Engineer: Which surface does the binder cover on this target, the hydrogenase maturation factor HypA from Thermoanaerobaculaceae?

The target sequence is: MHETSIALEILKTSETVLAQHGGSRILRVKVAVGELSAVEPELLRYAWEAVTVGGPAEGSRLEVDFLPARQFCPTCGPVARAPGAWVPLCLSCGAPLLVEGGNELDLVQVEFEVDGEKP

The starting nanobody is: EVQLAESGGGLVEPGGSLRLSCAASGRDVKIDRMGWGRQAPGKQRELVATITSGGGTDYVDSVKGRFTISRDNAKNTVYLQMNSLKPEDTAVYYCNADWWSGKRYTLFSWGQGTQVTVSS

Modelled complex:
């Protein structure tokens, strides 16, 4: 249900964009999803197939960019980390690390079809 | 597909200036509107400035009078001149473009971003 609700939100936004630009059919939608959002990308893609049936996005592809959360040191700046690996302290100076990002749910790109070329 | 390549970011003191540039390239595409967005830590990405192929510009209020967008249509390159920089301008700056390929229109093609940091 979590992924289904998110897919419906993405669809609503995508259809609004389609209407605002006079598009006839959505071909592809790209979203960025953060590591901390608790969204499973594969389940989100399956939910997309279900919620788009019968509408202008039916048959469209949902592309999902998975964005890891970032850690940074207030003194030393950003810290490289492996996805899923959490480091509590900066390896350079020992300061506690802060967390940035990971809560993204963003509509990044929409590709749609229109009649003729727009000027 | 369109590829966007940003450059010009860096660390600058308050009151300083930076010039960002972004080249758009792609096979069999017609670049339409270009622009810049930014994303500060913990915030949603926001559009900062846009420019049409005919040269019409629009800016978010917080940068009016300080930032200037321009483009070179022959090179499909967009520029952002950022003057009188403030700490609140600190963000990753993303180039964006809309474009045609045949009957297909793509909104919100974004680059990978360039960091701008304003601090003393």
């Amino acid at each position: 249900m979590h992924e289904t609700s998110i897919a419906l939100e993405i669809l609503k936004t995508s259809e609004t964009v389609l209407a605002q630009h006079g598009g006839s059919r959505i071909l592809r939608v790209k979203v960025a999803v953060g590591e901390l959002s608790a969204v499973e990308p594969e389940l989100l893609r399956y939910a997309w197939e279900a919620v788009t049936v019968g509408g202008p996005a039916e048959g469209s592809r949902l592309e999902v960019d998975f964005l890891p959360a970032r850690q940074f040191c207030p003194t030393c700046g950003p810290v490289a980390r492996a996805p899923g690996a959490w480091v509590p302290l900066c390896l350079s100076c020992g300061a506690p690390l802060l967390v940035e990002g990971g809560n993204e749910l963003d509509l990044v790109q929409v590709e749609f079809e229109v009649d003729g070329e727009k000027p | 597909e369109v590829q966007l390549a940003e450059s010009g970011g860096g660390l600058v003191e308050p009151g300083g200036s930076l010039r960002l540039s972004c080249a758009a390239s792609g096979r069999d595409v017609k670049i339409d509107r270009m622009g810049w967005g930014r994303q500060a830590p913990g915030k949603q990405r926001e559009l900062v400035a846009t420019i049409t192929s005919g040269g019409g510009t629009d800016y978010v209020d917080s940068v009016k009078g300080r930032f200037t967008i321009s483009r070179d249509n022959a090179k499909n390159t967009v520029y952002l001149q950022m003057n009188s920089l403030k700490p609140e301008d600190t963000a990753v700056y993303y180039c964006n473009a809309d474009w045609w390929s045949g009957k297909r229109y793509t909104l919100f093609s974004w680059g990978q971003g360039t960091q701008v940091t304003v601090s003393s």

Analyst: It covers an exposed strand near the target's C-terminus, the following loop and part of a neighboring helix. Numbering runs sequentially along each chain, with no antibody scheme. All structures and binding effects here are computed predictions, not experimental measurements.

Initially, the binder's CDR3 pairs backbone to backbone with target V110, F112 and V114. Binder W100 rests against the loop, while binder K103 and R104 form salt bridges with target E113 and E111, respectively.

Engineer: What does G56I/T106L do to the binder in the first trial?

Analyst: It is predicted to strengthen binding and becomes the incumbent, the best design so far. In CDR3, T106 lies against target Q109, whereas L106 packs on F112 and V114 and makes a backbone hydrogen bond with F112. The pose shifts: binder D98 and S101 gain hydrogen bonds to target H21 and E111, and binder R104 gives up its E111 salt bridge.

Leucine plausibly suits that hydrophobic patch. Position 56 in CDR2 makes no steady contact either way, but neither mutation is isolated.

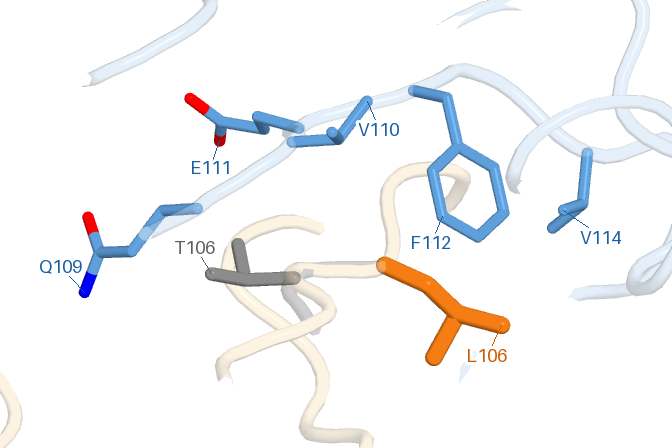
T106L is shown near target F112 and V114, with the old side chain gray, the new one orange and target residues blue. Throughout, dashed lines are the polar contacts of just the one model drawn; the description keeps to bonds found in a majority of the models.

Engineer: What about D98K/R104Y, both in CDR3?

Analyst: Predicted affinity decreases sharply, and no reliable pose emerges. In the incumbent, D98 hydrogen-bonds to target H21, and R104 pairs its backbone with target V114. Reversing one charge and removing another could disturb both sites, but their effects cannot be separated.

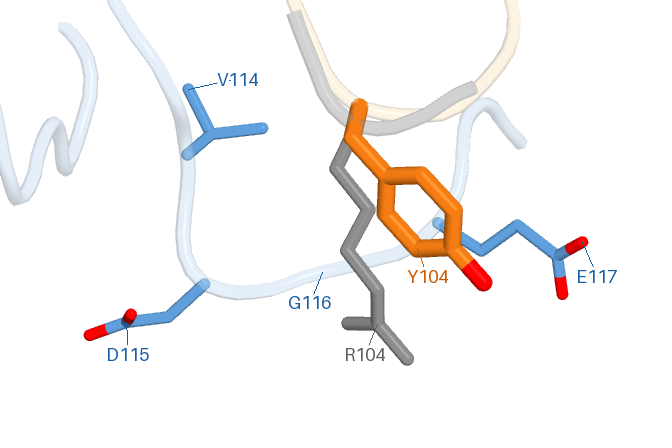
R104Y is shown with target V114 through E117.

Engineer: And L106Q on its own?

Analyst: It is far inferior by the score. The leucine sits against target F112 and V114, while the glutamine variant cannot be placed with confidence. A polar amide is probably a poor partner for those nonpolar side chains.

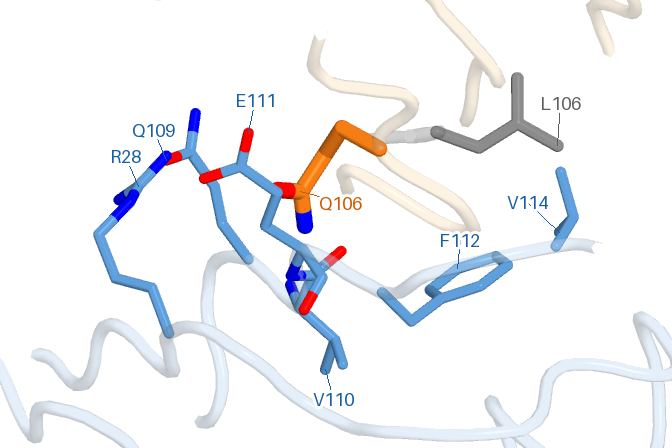
L106Q is laid onto the earlier design's pose, near target F112 and V114.

Engineer: How does W100G/L106T fare?

Analyst: It is predicted to weaken binding greatly, leaving the pose uncertain. Glycine removes the CDR3 tryptophan that covers target V114, E117, K118 and P119, and threonine replaces the leucine on F112. Lost nonpolar surface is a likely cause, though the share of each mutation is unknown.

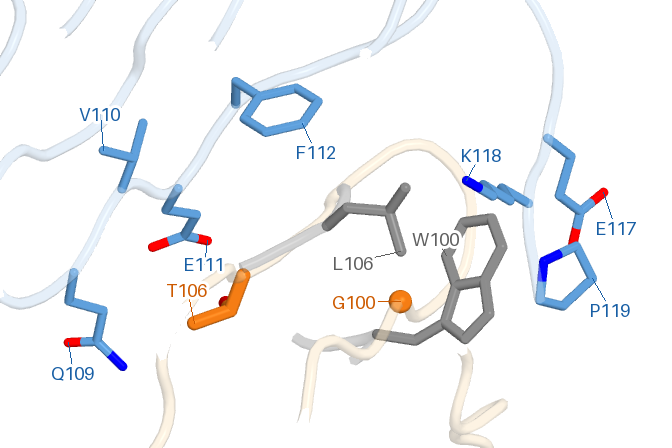
W100G/L106T is shown with target residues including F112, E117, K118 and P119.

Engineer: What happens with S109D, toward the end of CDR3?

Analyst: Predicted affinity decreases steeply. The serine hydrogen-bonds to target Q109, but with aspartate there is no dependable pose. This spot may need a small, neutral hydroxyl rather than a carboxylate.

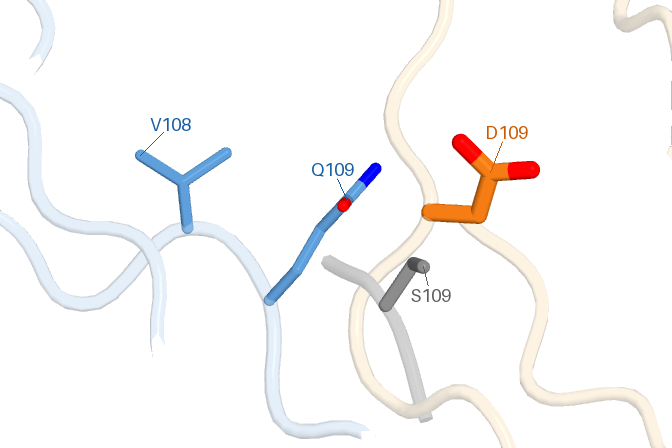
S109D is shown beside target V108 and Q109.

Engineer: What does the D98Y trial give?

Analyst: A design far inferior by the score. Tyrosine packs against target H21 in place of aspartate's hydrogen bond, and binder S101 loses its bond to target E111. The ring may be too bulky to fit without disturbing CDR3.

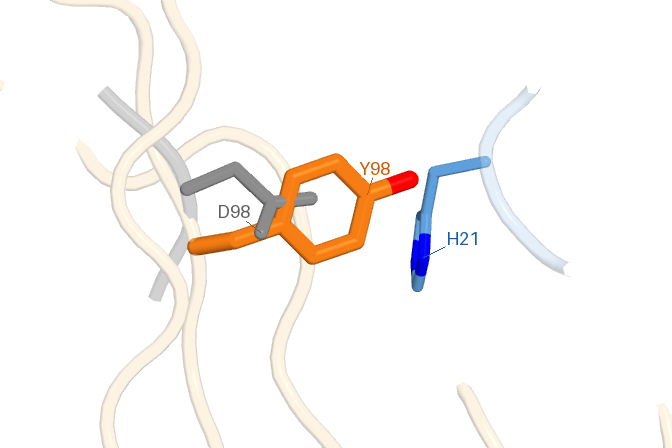
D98Y is shown next to target H21.

Engineer: And K30R/D98L?

Analyst: Predicted affinity increases, making this the new incumbent. L98 trades the hydrogen bond to target H21 for packing on both H21 and F112, and binder framework residue W110 gains contact with target V108. In CDR1, K30 has no stable contact, while R30 lies against target K118 despite their like charges. Leucine fitting between helix and strand is a plausible explanation, but arginine may also contribute.

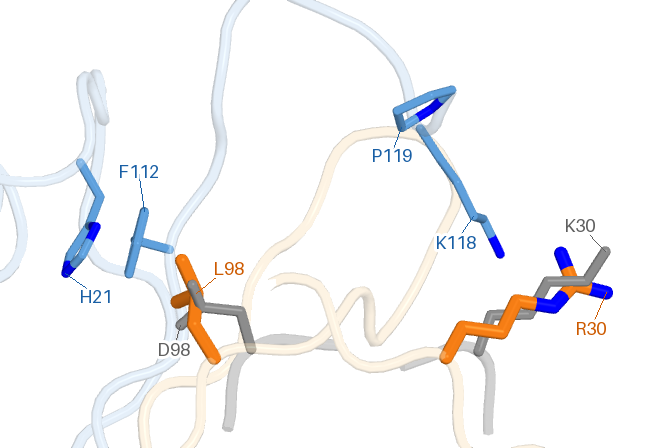
K30R/D98L is shown with target H21, F112, K118 and P119.

Engineer: How does S101D/L107Y in the binder's CDR3 compare?

Analyst: It is predicted to weaken binding substantially. S101 hydrogen-bonds to target E111, whereas D101 makes no lasting contact, perhaps because the carboxylates repel. Y107 packs on target Q109 and E111 just as the leucine does. Binder W100 and K103 also lose some packing on the target loop. Either mutation could be responsible.

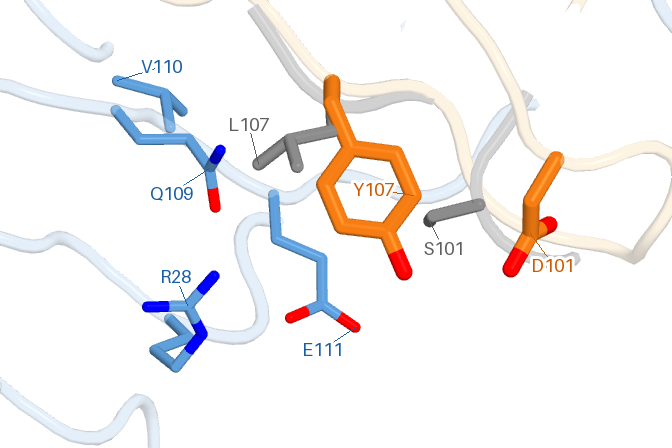
S101D/L107Y is shown with target R28 and Q109 through E111.

Engineer: What about G102R/L106F?

Analyst: That pair is inferior by the score. F106 keeps leucine's contacts with target F112 and V114. G102 in CDR3 only grazes target K118, and R102 finds no steady partner. Binder R104 gains packing on V114, but W100 loses it on V114, E117 and K118. Either larger side chain might displace the tryptophan.

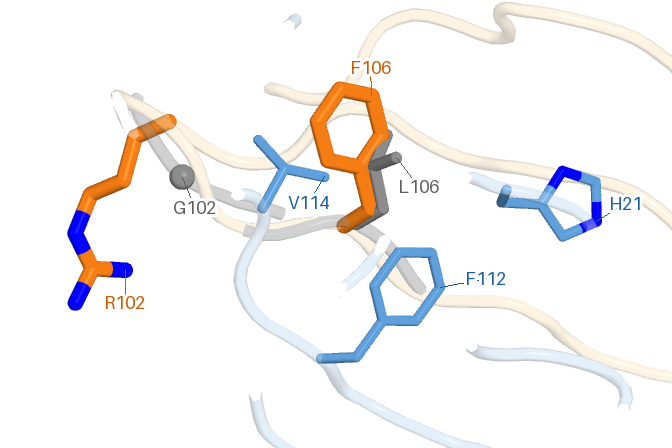
G102R/L106F is shown with target H21, F112 and V114.

Engineer: What does L98Q do?

Analyst: Predicted affinity decreases markedly. Glutamine still packs on target H21 and adds a hydrogen bond to it, but lacks leucine's contact with F112. The bond from binder S101 to target E111 goes too. Nonpolar packing seems more valuable here than a hydrogen bond.

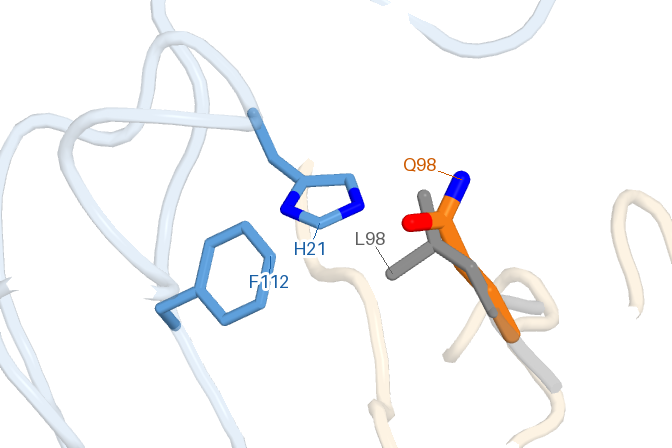
L98Q is shown beside target H21 and F112.

Engineer: And L98K/S101W?

Analyst: By the score it is far inferior, with no trustworthy pose. Lysine puts a charge where leucine meets target H21 and F112, and tryptophan replaces the small hydroxyl that bonds to target E111. Either change could be disruptive.

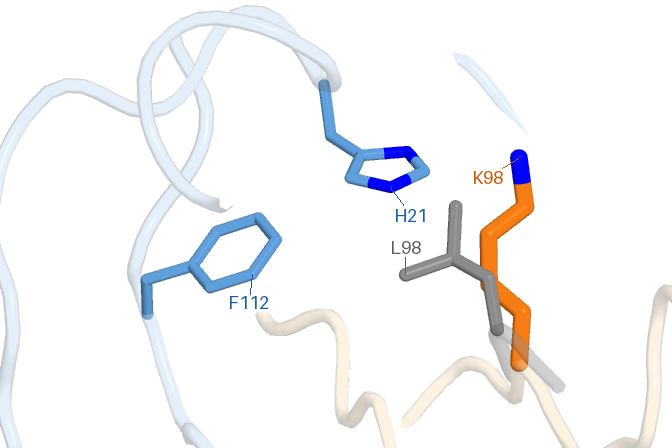
L98K is shown with target H21 and F112.

Engineer: How does G102N fare alone?

Analyst: It is predicted to weaken binding severely. Asparagine lacks even glycine's light touch on target K118. Its neighbors suffer as well: binder W100 and R104 stop packing on target E117, and K103 loses its backbone bond with K118. Glycine probably permits a CDR3 turn that other residues adopt less easily.

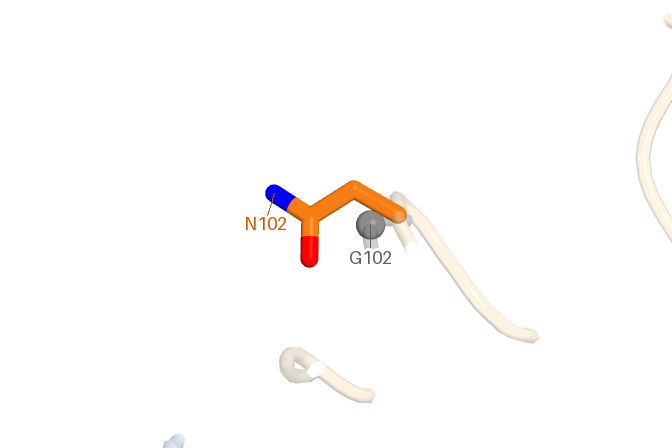
G102N is shown with no target residue close enough to draw.

Engineer: What comes of L98M?

Analyst: Predicted affinity is essentially unchanged, so the incumbent stays. Methionine packs on target H21 and F112 as leucine does, and binder W110 picks up contact with target T13. The site appears to accept either medium-sized, nonaromatic hydrophobic side chain.

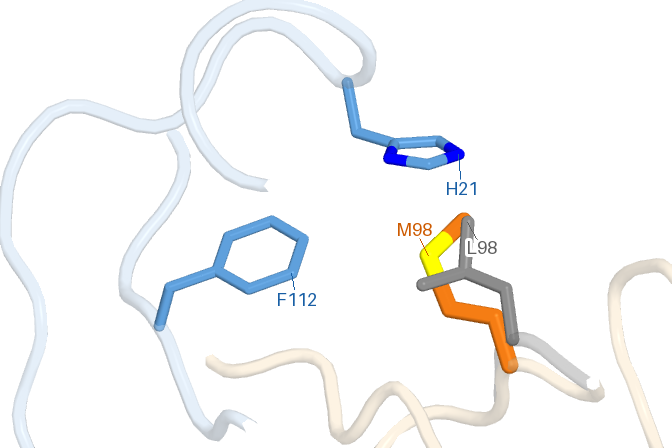
L98M is shown next to target H21 and F112.

Engineer: What about S53R, in CDR2?

Analyst: It is superior by the score and is carried forward. Neither serine nor arginine makes steady contact with the target. Binder W110 gains packing on target T13, and R104 loses packing on target E117. The T13 contact also appears with L98M, without benefit, so the contacts do not explain this result.

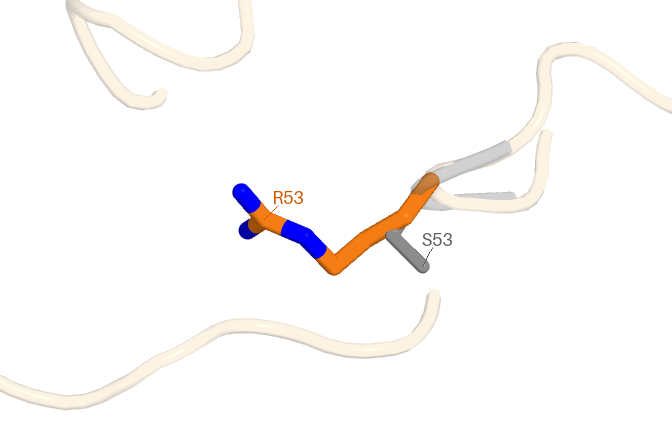
S53R is shown with no target residue near enough to draw.

Engineer: And G102S/S109P?

Analyst: Predicted affinity decreases heavily, and the pose is unresolved. Serine replaces the flexible glycine near target K118, while proline removes the hydroxyl that bonds to target Q109 and constrains the backbone. Both positions also fare poorly with other single mutations, so either may be the cause.

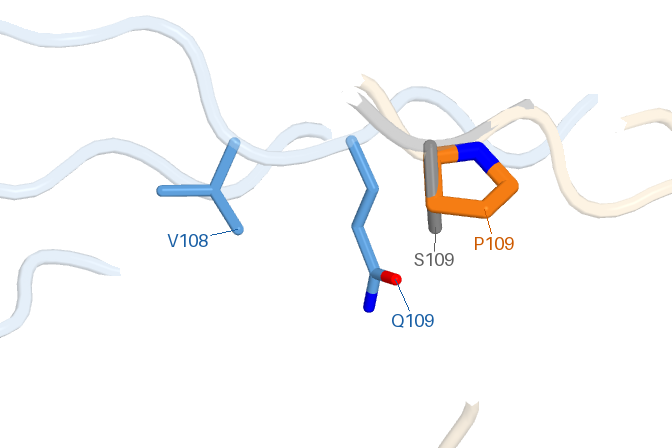
S109P is shown beside target V108 and Q109.

Engineer: What does R104G do?

Analyst: It is far inferior by the score. Glycine keeps the backbone bond with target V114 but loses arginine's salt bridge to E113 and hydrogen bond to the D115 backbone. Binder K103 also lets go of target E117, and W100 of P119. The arginine side chain probably anchors CDR3 against this acidic stretch.

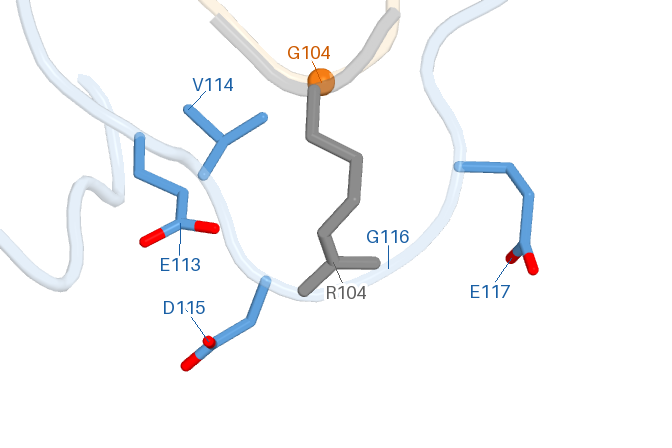
R104G is shown with target E113 through E117.

Engineer: Which design is best overall?

Analyst: The one carrying K30R/S53R/G56I/D98L/T106L. It is far superior to the start by the score, and its interface is predicted with confidence.

Its sequence is: EVQLAESGGGLVEPGGSLRLSCAASGRDVRIDRMGWGRQAPGKQRELVATITRGGITDYVDSVKGRFTISRDNAKNTVYLQMNSLKPEDTAVYYCNALWWSGKRYLLFSWGQGTQVTVSS

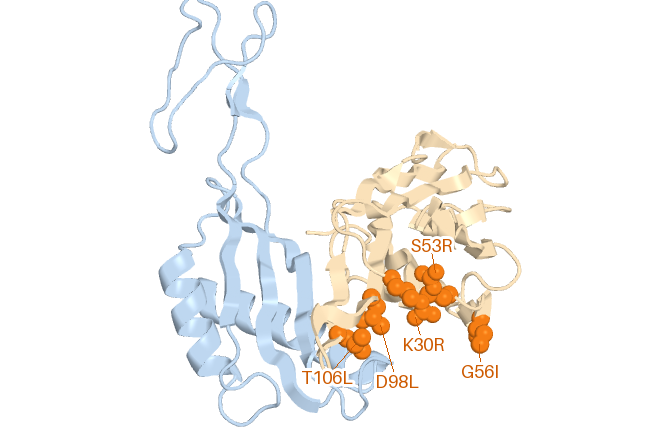
The whole final complex is shown with the target pale blue, the binder pale orange and side chains that differ from the start as orange spheres.

Engineer: So what does this target want from a binder?

Analyst: The predictions favor a CDR3 that extends the target's sheet, with binder R104, L106, F108 and the adjoining W110 pairing backbones with target V114, F112, V110 and V108. They favor hydrophobic side chains along it: leucine or methionine at binder position 98 against H21 and F112, and leucine at 106 against F112 and V114. Binder W100 covers the target loop, and F108 and W110 meet the helix, though none of those aromatics is mutated alone.

On the polar side, the predictions favor arginine at binder 104 for target E113 and serine at 109 for Q109. Binder K103 and S101 supply partners for target E117 and E111. They disfavor polar or bulky aromatic residues at binder 98, glutamine at 106, aspartate at 109, and replacing the glycine at 102.